Q: The target is a Knr4/Smi1-like domain-containing protein from Pseudomonadota.

Target sequence: MIPSNVKMHLTKASGDVNRTDRRSAEKTLHGLGIALDSEFGNFYLEYQGSFISPRPVAELLDIEGPAIPAIPDQTQYVRERYQIPEQYLALTSDESEGMYLYSKDDQAVYDFDLAMREQFLEGKVPPRWATFYQFLTWYFEEAS

Starting minibinder: SRYNAKKGLHATQRQLRYTVNRAGLPLIKATGKKDEIYAVVDKIKAGLDRIFSFLLKLAEKIP

A: All structures and outcomes here come from computation, not from measurement.

Q: The first round is p.Tyr3Thr. In the binder's first helix, Tyr3 rests against the target's Ala13. What happens?

A: It comes out behind in the prediction, and the binder cannot be placed reliably. Threonine may be too short to cover the surface the ring reaches. The starting design remains the template, meaning the best design so far, on which each edit is made.

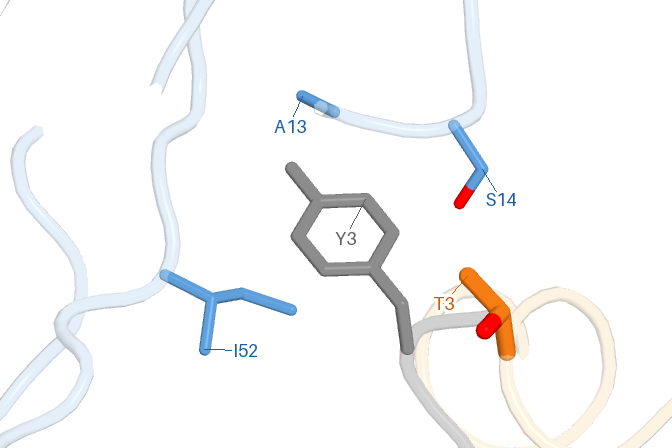
The p.Tyr3Thr edit, with the old side chain gray, the new one orange, and target residues Ala13, Ser14 and Ile52 blue. Each close-up shows one of several predicted models, with close polar atoms joined by dashes; only those that persist from model to model count as bonds in the text.

Q: On the binder's second helix, Tyr38 lies against the target's Arg81. How does p.Tyr38Thr fare?

A: The prediction puts it behind the template, with no dependable binding arrangement. A short, branched threonine probably cannot replace the ring as a support for the long arginine, and it is also less suited to a helix.

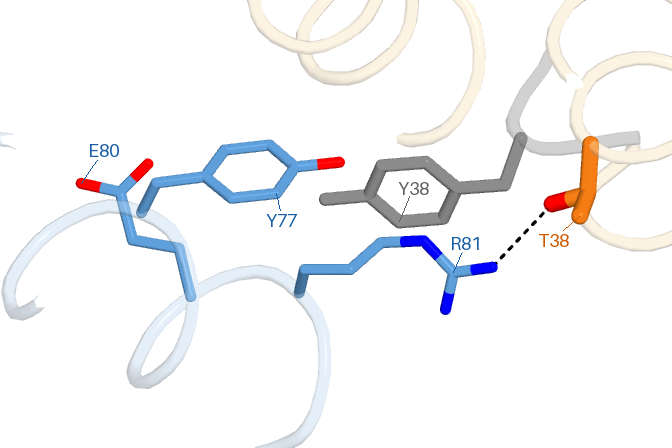
The p.Tyr38Thr edit beside target Tyr77, Glu80 and Arg81.

Q: What about p.Tyr18Arg? Binder Tyr18, in the first helix, contacts target Ile68, Pro69 and Asp73.

A: This comes out far behind in the prediction, and its placement is uncertain. Arginine could in principle pair with the aspartate, but the nonpolar isoleucine and proline likely suit a broad ring better than a flexible, charged chain.

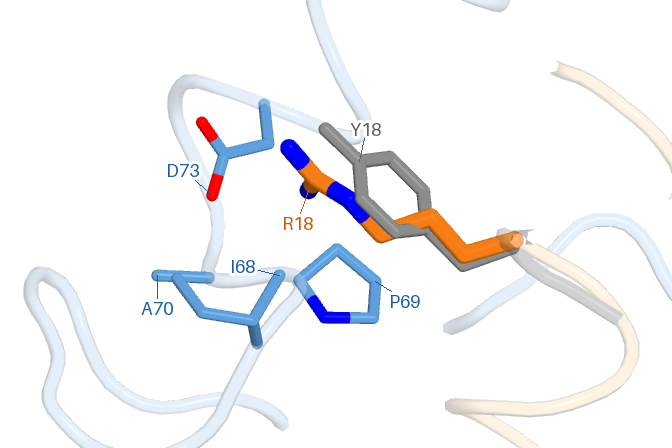
The p.Tyr18Arg variant laid onto the template's pose, with target Ile68, Pro69 and Asp73.

Q: Binder Arg14 forms a salt bridge with target Glu59, leans on Pro69, and hydrogen-bonds to Ser50 and the Ile68 backbone. What does p.Arg14Tyr do?

A: It falls behind in the prediction, leaving no trustworthy pose to inspect. Tyrosine has neither arginine's positive charge nor its several hydrogen-bond donors, so it presumably cannot hold these target loops in the same way.

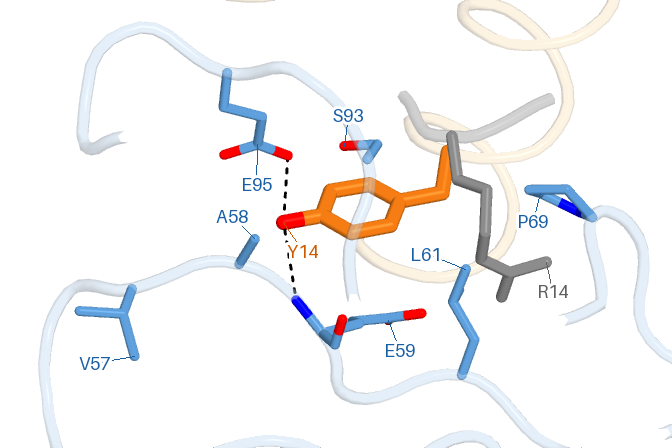
The p.Arg14Tyr edit among target Glu59, Leu61, Pro69 and Glu95.

Q: Next is p.His10Glu. Binder His10 sits against the target's Ile52 and Glu59.

A: The variant comes out behind in the prediction, without a settled position on the target. A plausible cause is repulsion between the new glutamate and target Glu59.

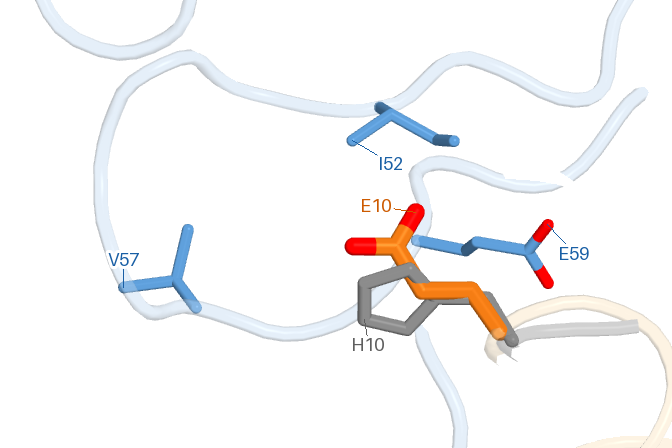
The p.His10Glu variant overlaid on the template's pose, with target Ile52, Val57 and Glu59.

Q: In the second helix, binder Asp42 makes a salt bridge with target Arg81. How does p.Asp42Arg compare?

A: It lands far behind in the prediction, and no reliable complex emerges. Reversing the charge likely turns an attraction into repulsion between two arginines.

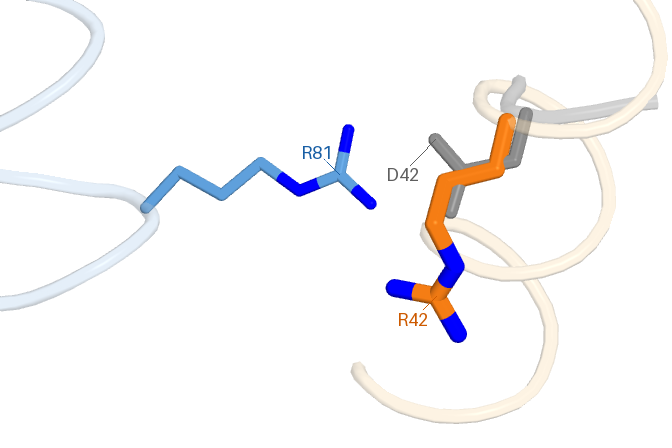
The p.Asp42Arg variant laid onto the template's pose, with target Arg81.

Q: Binder Gln13, in the first helix, has no consistent contact with the target. What comes of p.Gln13Lys?

A: It comes out far ahead in the prediction and becomes the template. The new Lys13 forms a salt bridge with target Glu95. Elsewhere, binder Arg14 gains packing against target Ile68, while binder Lys7 loses its packing against target Ile52. The likely benefit is that an idle position now complements an acidic loop.

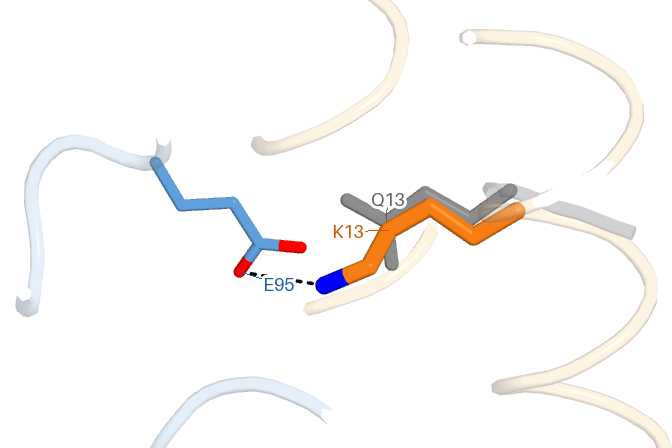
The p.Gln13Lys edit beside target Glu95.

Q: In this template, binder Asn4 only grazes target Ser14. What about p.Asn4Ala?

A: The two come out level in the prediction, so the template keeps asparagine. Alanine makes no lasting contact, which suggests that this peripheral touch contributes little.

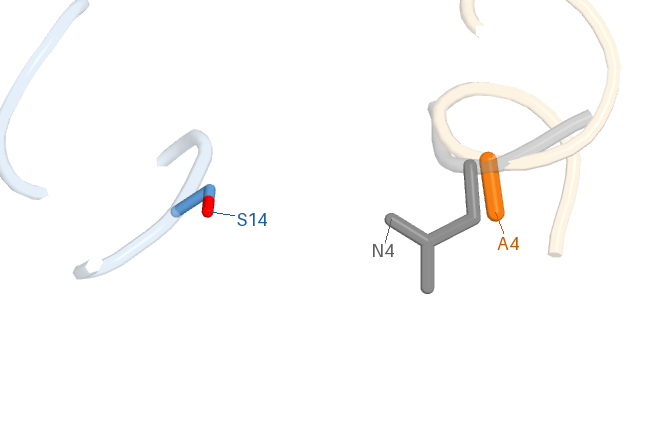
The p.Asn4Ala edit near target Ser14.

Q: Binder Lys45 forms a salt bridge with target Asp94 but also sits near the positive Arg81. How does p.Lys45Leu do?

A: It finishes about even in the prediction and is not kept. Leucine has no stable target contact, and binder Asp49 now lies near the similarly charged target Glu95. Losing an attraction and a repulsion together may roughly cancel out.

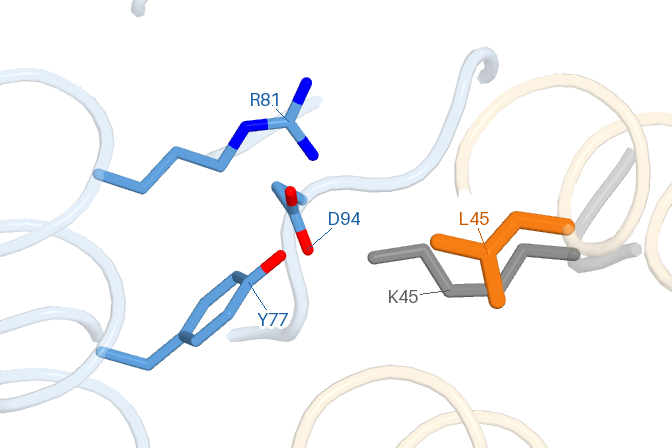
The p.Lys45Leu edit with target Tyr77, Arg81 and Asp94.

Q: This round is p.His10Asn, again replacing the binder histidine that rests on target Ile52 and Glu59.

A: That comes out far behind in the prediction. Asparagine touches and hydrogen-bonds to target Glu59 but no longer reaches Ile52. Binder Lys7 replaces Lys6 against that isoleucine, binder Tyr3 leaves target Ala13, and binder Arg14 loses its bond to the target's Ile68 backbone. The histidine ring may help seat this stretch of helix in a way the new hydrogen bond cannot.

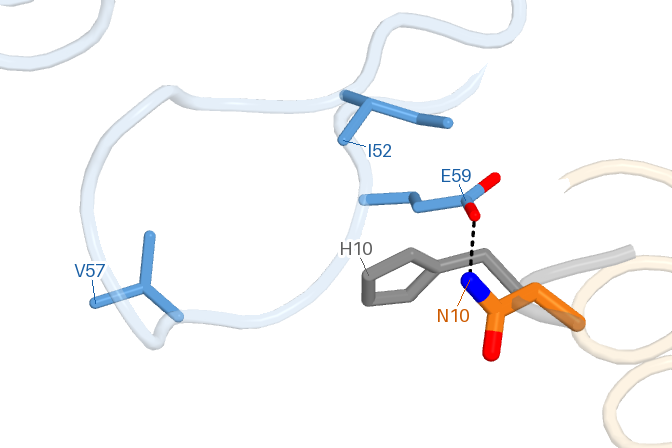
The p.His10Asn edit with target Ile52, Val57 and Glu59.

Q: Binder Gln15 just brushes the target's Ile68. What does p.Gln15Arg change?

A: The prediction has it level, and the template stands. Arginine brushes the same isoleucine, and binder Asp49 comes close to target Glu95. The added charge finds no partner, which may be why it matters so little.

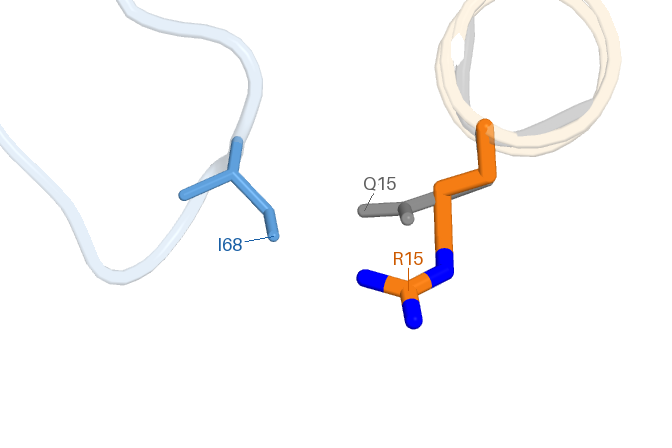
The p.Gln15Arg edit near target Ile68.

Q: And p.Tyr38Asn, where the binder's ring lies against target Arg81?

A: It comes out even in the prediction and is not carried forward. Asparagine still contacts that arginine. Binder Lys45 moves clear of the arginine and hydrogen-bonds to target Tyr77, while binder Asp49 nears target Glu95. A ring thus seems dispensable here. Threonine's earlier setback could reflect either its branched shape or a template that lacks Lys13.

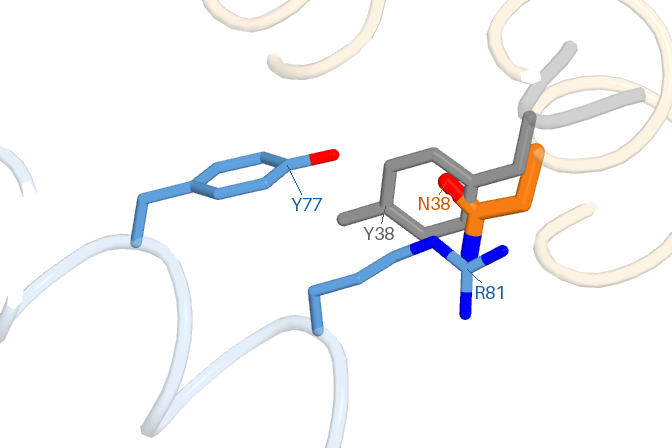
The p.Tyr38Asn edit beside target Tyr77 and Arg81.

Q: Binder Asn21, in the first helix, both presses against target Tyr77 and hydrogen-bonds to it. How does p.Asn21Leu fare?

A: In the prediction it comes out behind. Leucine keeps the packing but cannot form the hydrogen bond. Binder Lys45 bonds to that tyrosine instead, apparently without making up the loss, so a polar group at position 21 seems to count.

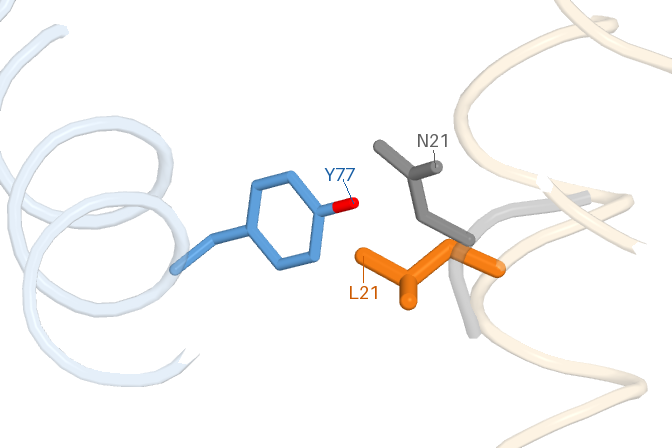
The p.Asn21Leu edit beside target Tyr77.

Q: What happens with p.Asp42Ile, at the binder aspartate that pairs with target Arg81?

A: It ends up far behind in the prediction, with no convincing docked arrangement. Since a neutral replacement suffers as well as a positive one, loss of the salt bridge is the likelier common cause than repulsion alone.

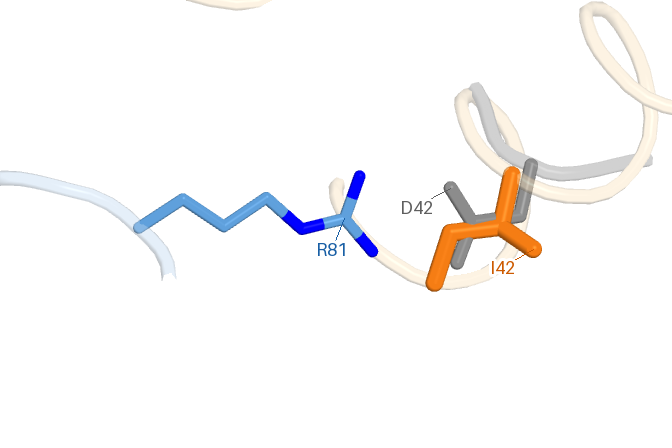
The p.Asp42Ile variant overlaid on the template's pose, with target Arg81.

Q: Binder Arg22, in the first helix, has no regular partner on the target. What about p.Arg22Met?

A: This comes out ahead in the prediction, so the template now carries Met22 along with Lys13. Methionine lightly touches target Tyr77. A nonpolar chain may suit the edge of that ring, but so faint a contact does not fully explain the gain.

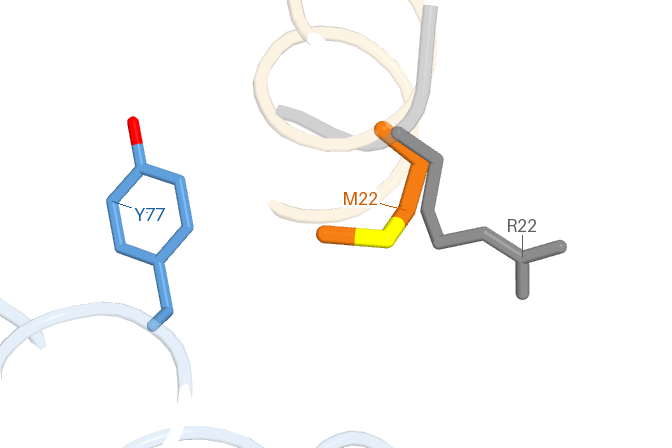
The p.Arg22Met edit near target Tyr77.

Q: Now p.Tyr3Thr is made on this template, where binder Tyr3 touches target Ala13 and Ile52. What is the result?

A: Here it is level in the prediction, and tyrosine stays. Threonine has no persistent contact, binder Lys6 leaves target Ile52, and binder Lys7 loses its bond to the target's Ser50 backbone. The contrast with the first round suggests that the edits adopted since then make the binder less reliant on this end of the helix.

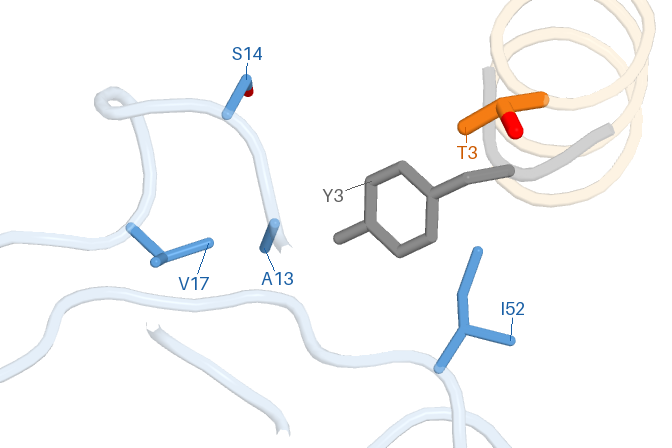
The p.Tyr3Thr edit with target Ala13, Ser14, Val17 and Ile52.

Q: How does p.Asn21Phe compare, given binder Asn21's packing and hydrogen bond with target Tyr77?

A: It comes out far behind in the prediction. Phenylalanine lies against the tyrosine without a hydrogen bond, while binder Lys45 picks one up there and moves away from target Arg81. As with leucine, the missing polar group is the probable cost, and the larger ring may add crowding.

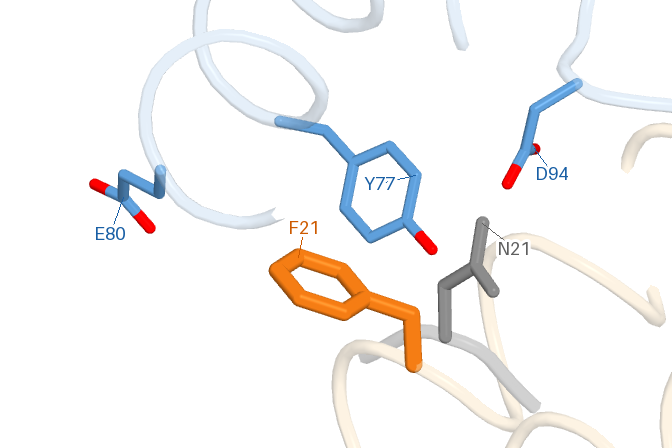
The p.Asn21Phe edit with target Tyr77, Glu80 and Asp94.

Q: What does p.His10Tyr do at the binder's contact with target Ile52 and Glu59?

A: The prediction places it level with the template, which keeps histidine. Tyrosine preserves both contacts, although binder Lys6 loses its touch on target Ile52. Set beside glutamate and asparagine, this suggests that the position suits a ring able to span both target residues.

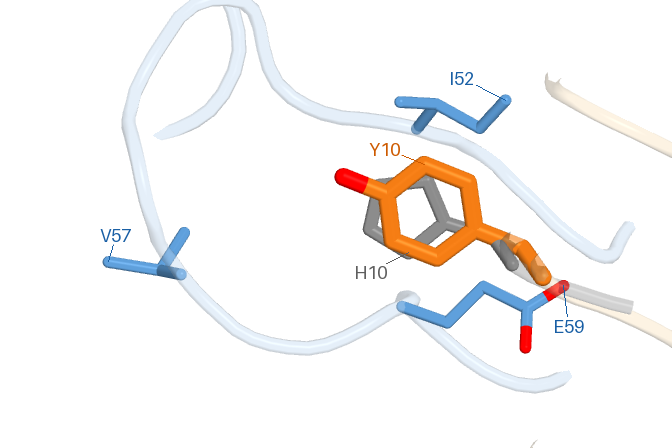
The p.His10Tyr edit with target Ile52, Val57 and Glu59.

Q: Binder Arg17 forms a salt bridge with target Asp94, hydrogen-bonds to its backbone and lies against Glu95. What about p.Arg17Leu?

A: It comes out far ahead in the prediction and becomes the template. Leucine retains only the packing against target Glu95. However, binder Asn21 now hydrogen-bonds to target Asp94, binder Lys45 bonds to that aspartate's backbone, and binder Arg14 reaches target Leu61. The compact, helix-friendly leucine may let the surfaces settle together while its neighbours take over the polar work.

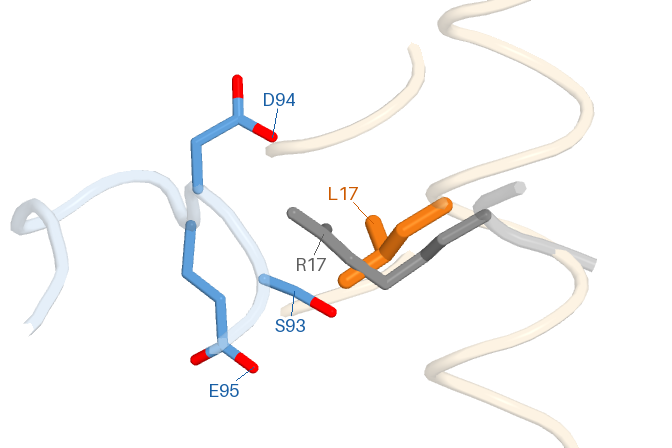
The p.Arg17Leu edit beside target Ser93, Asp94 and Glu95.

Q: Which design is best overall?

A: The one combining p.Gln13Lys, p.Arg22Met and p.Arg17Leu, which comes out far ahead of the start in the prediction and has a confidently modelled interface.

Its sequence: SRYNAKKGLHATKRQLLYTVNMAGLPLIKATGKKDEIYAVVDKIKAGLDRIFSFLLKLAEKIP

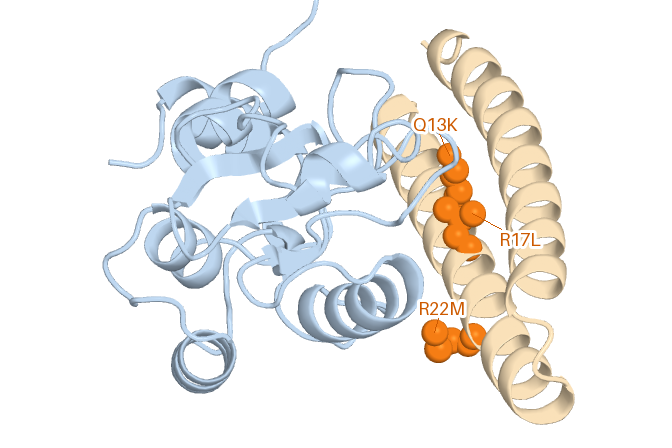
The whole final complex, with the target pale blue, the binder pale orange, and side chains that differ from the start as orange spheres.

Q: What does this target want from a binder?

A: The predictions favor charges matched to particular partners: binder Lys13 with target Glu95, binder Arg14 with target Glu59 and the surrounding loops, and binder Asp42 with target Arg81. Yet a salt bridge is not always the best use of a position. At binder position 17 they prefer leucine, with binder Asn21 and Lys45 attending to target Asp94.

They also favor a ring at binder position 10, either histidine or tyrosine, against target Ile52 and Glu59, and tyrosine at binder position 18 against target Ile68 and Pro69. Around target Tyr77, the preferred arrangement is the binder's small, hydrogen-bonding Asn21 with nonpolar Met22 and Leu25 alongside, though no round tests Leu25. Binder positions 4, 15 and 45 tolerate the edits tried, while tolerance at 3 and 38 varies with the template or the replacement.

For predicted binding, the changes to avoid in the binder are removing the acid at 42, trading Arg14 for tyrosine, replacing the rings at 10 or 18 with charged or small polar chains, and putting a bulky nonpolar residue at 21.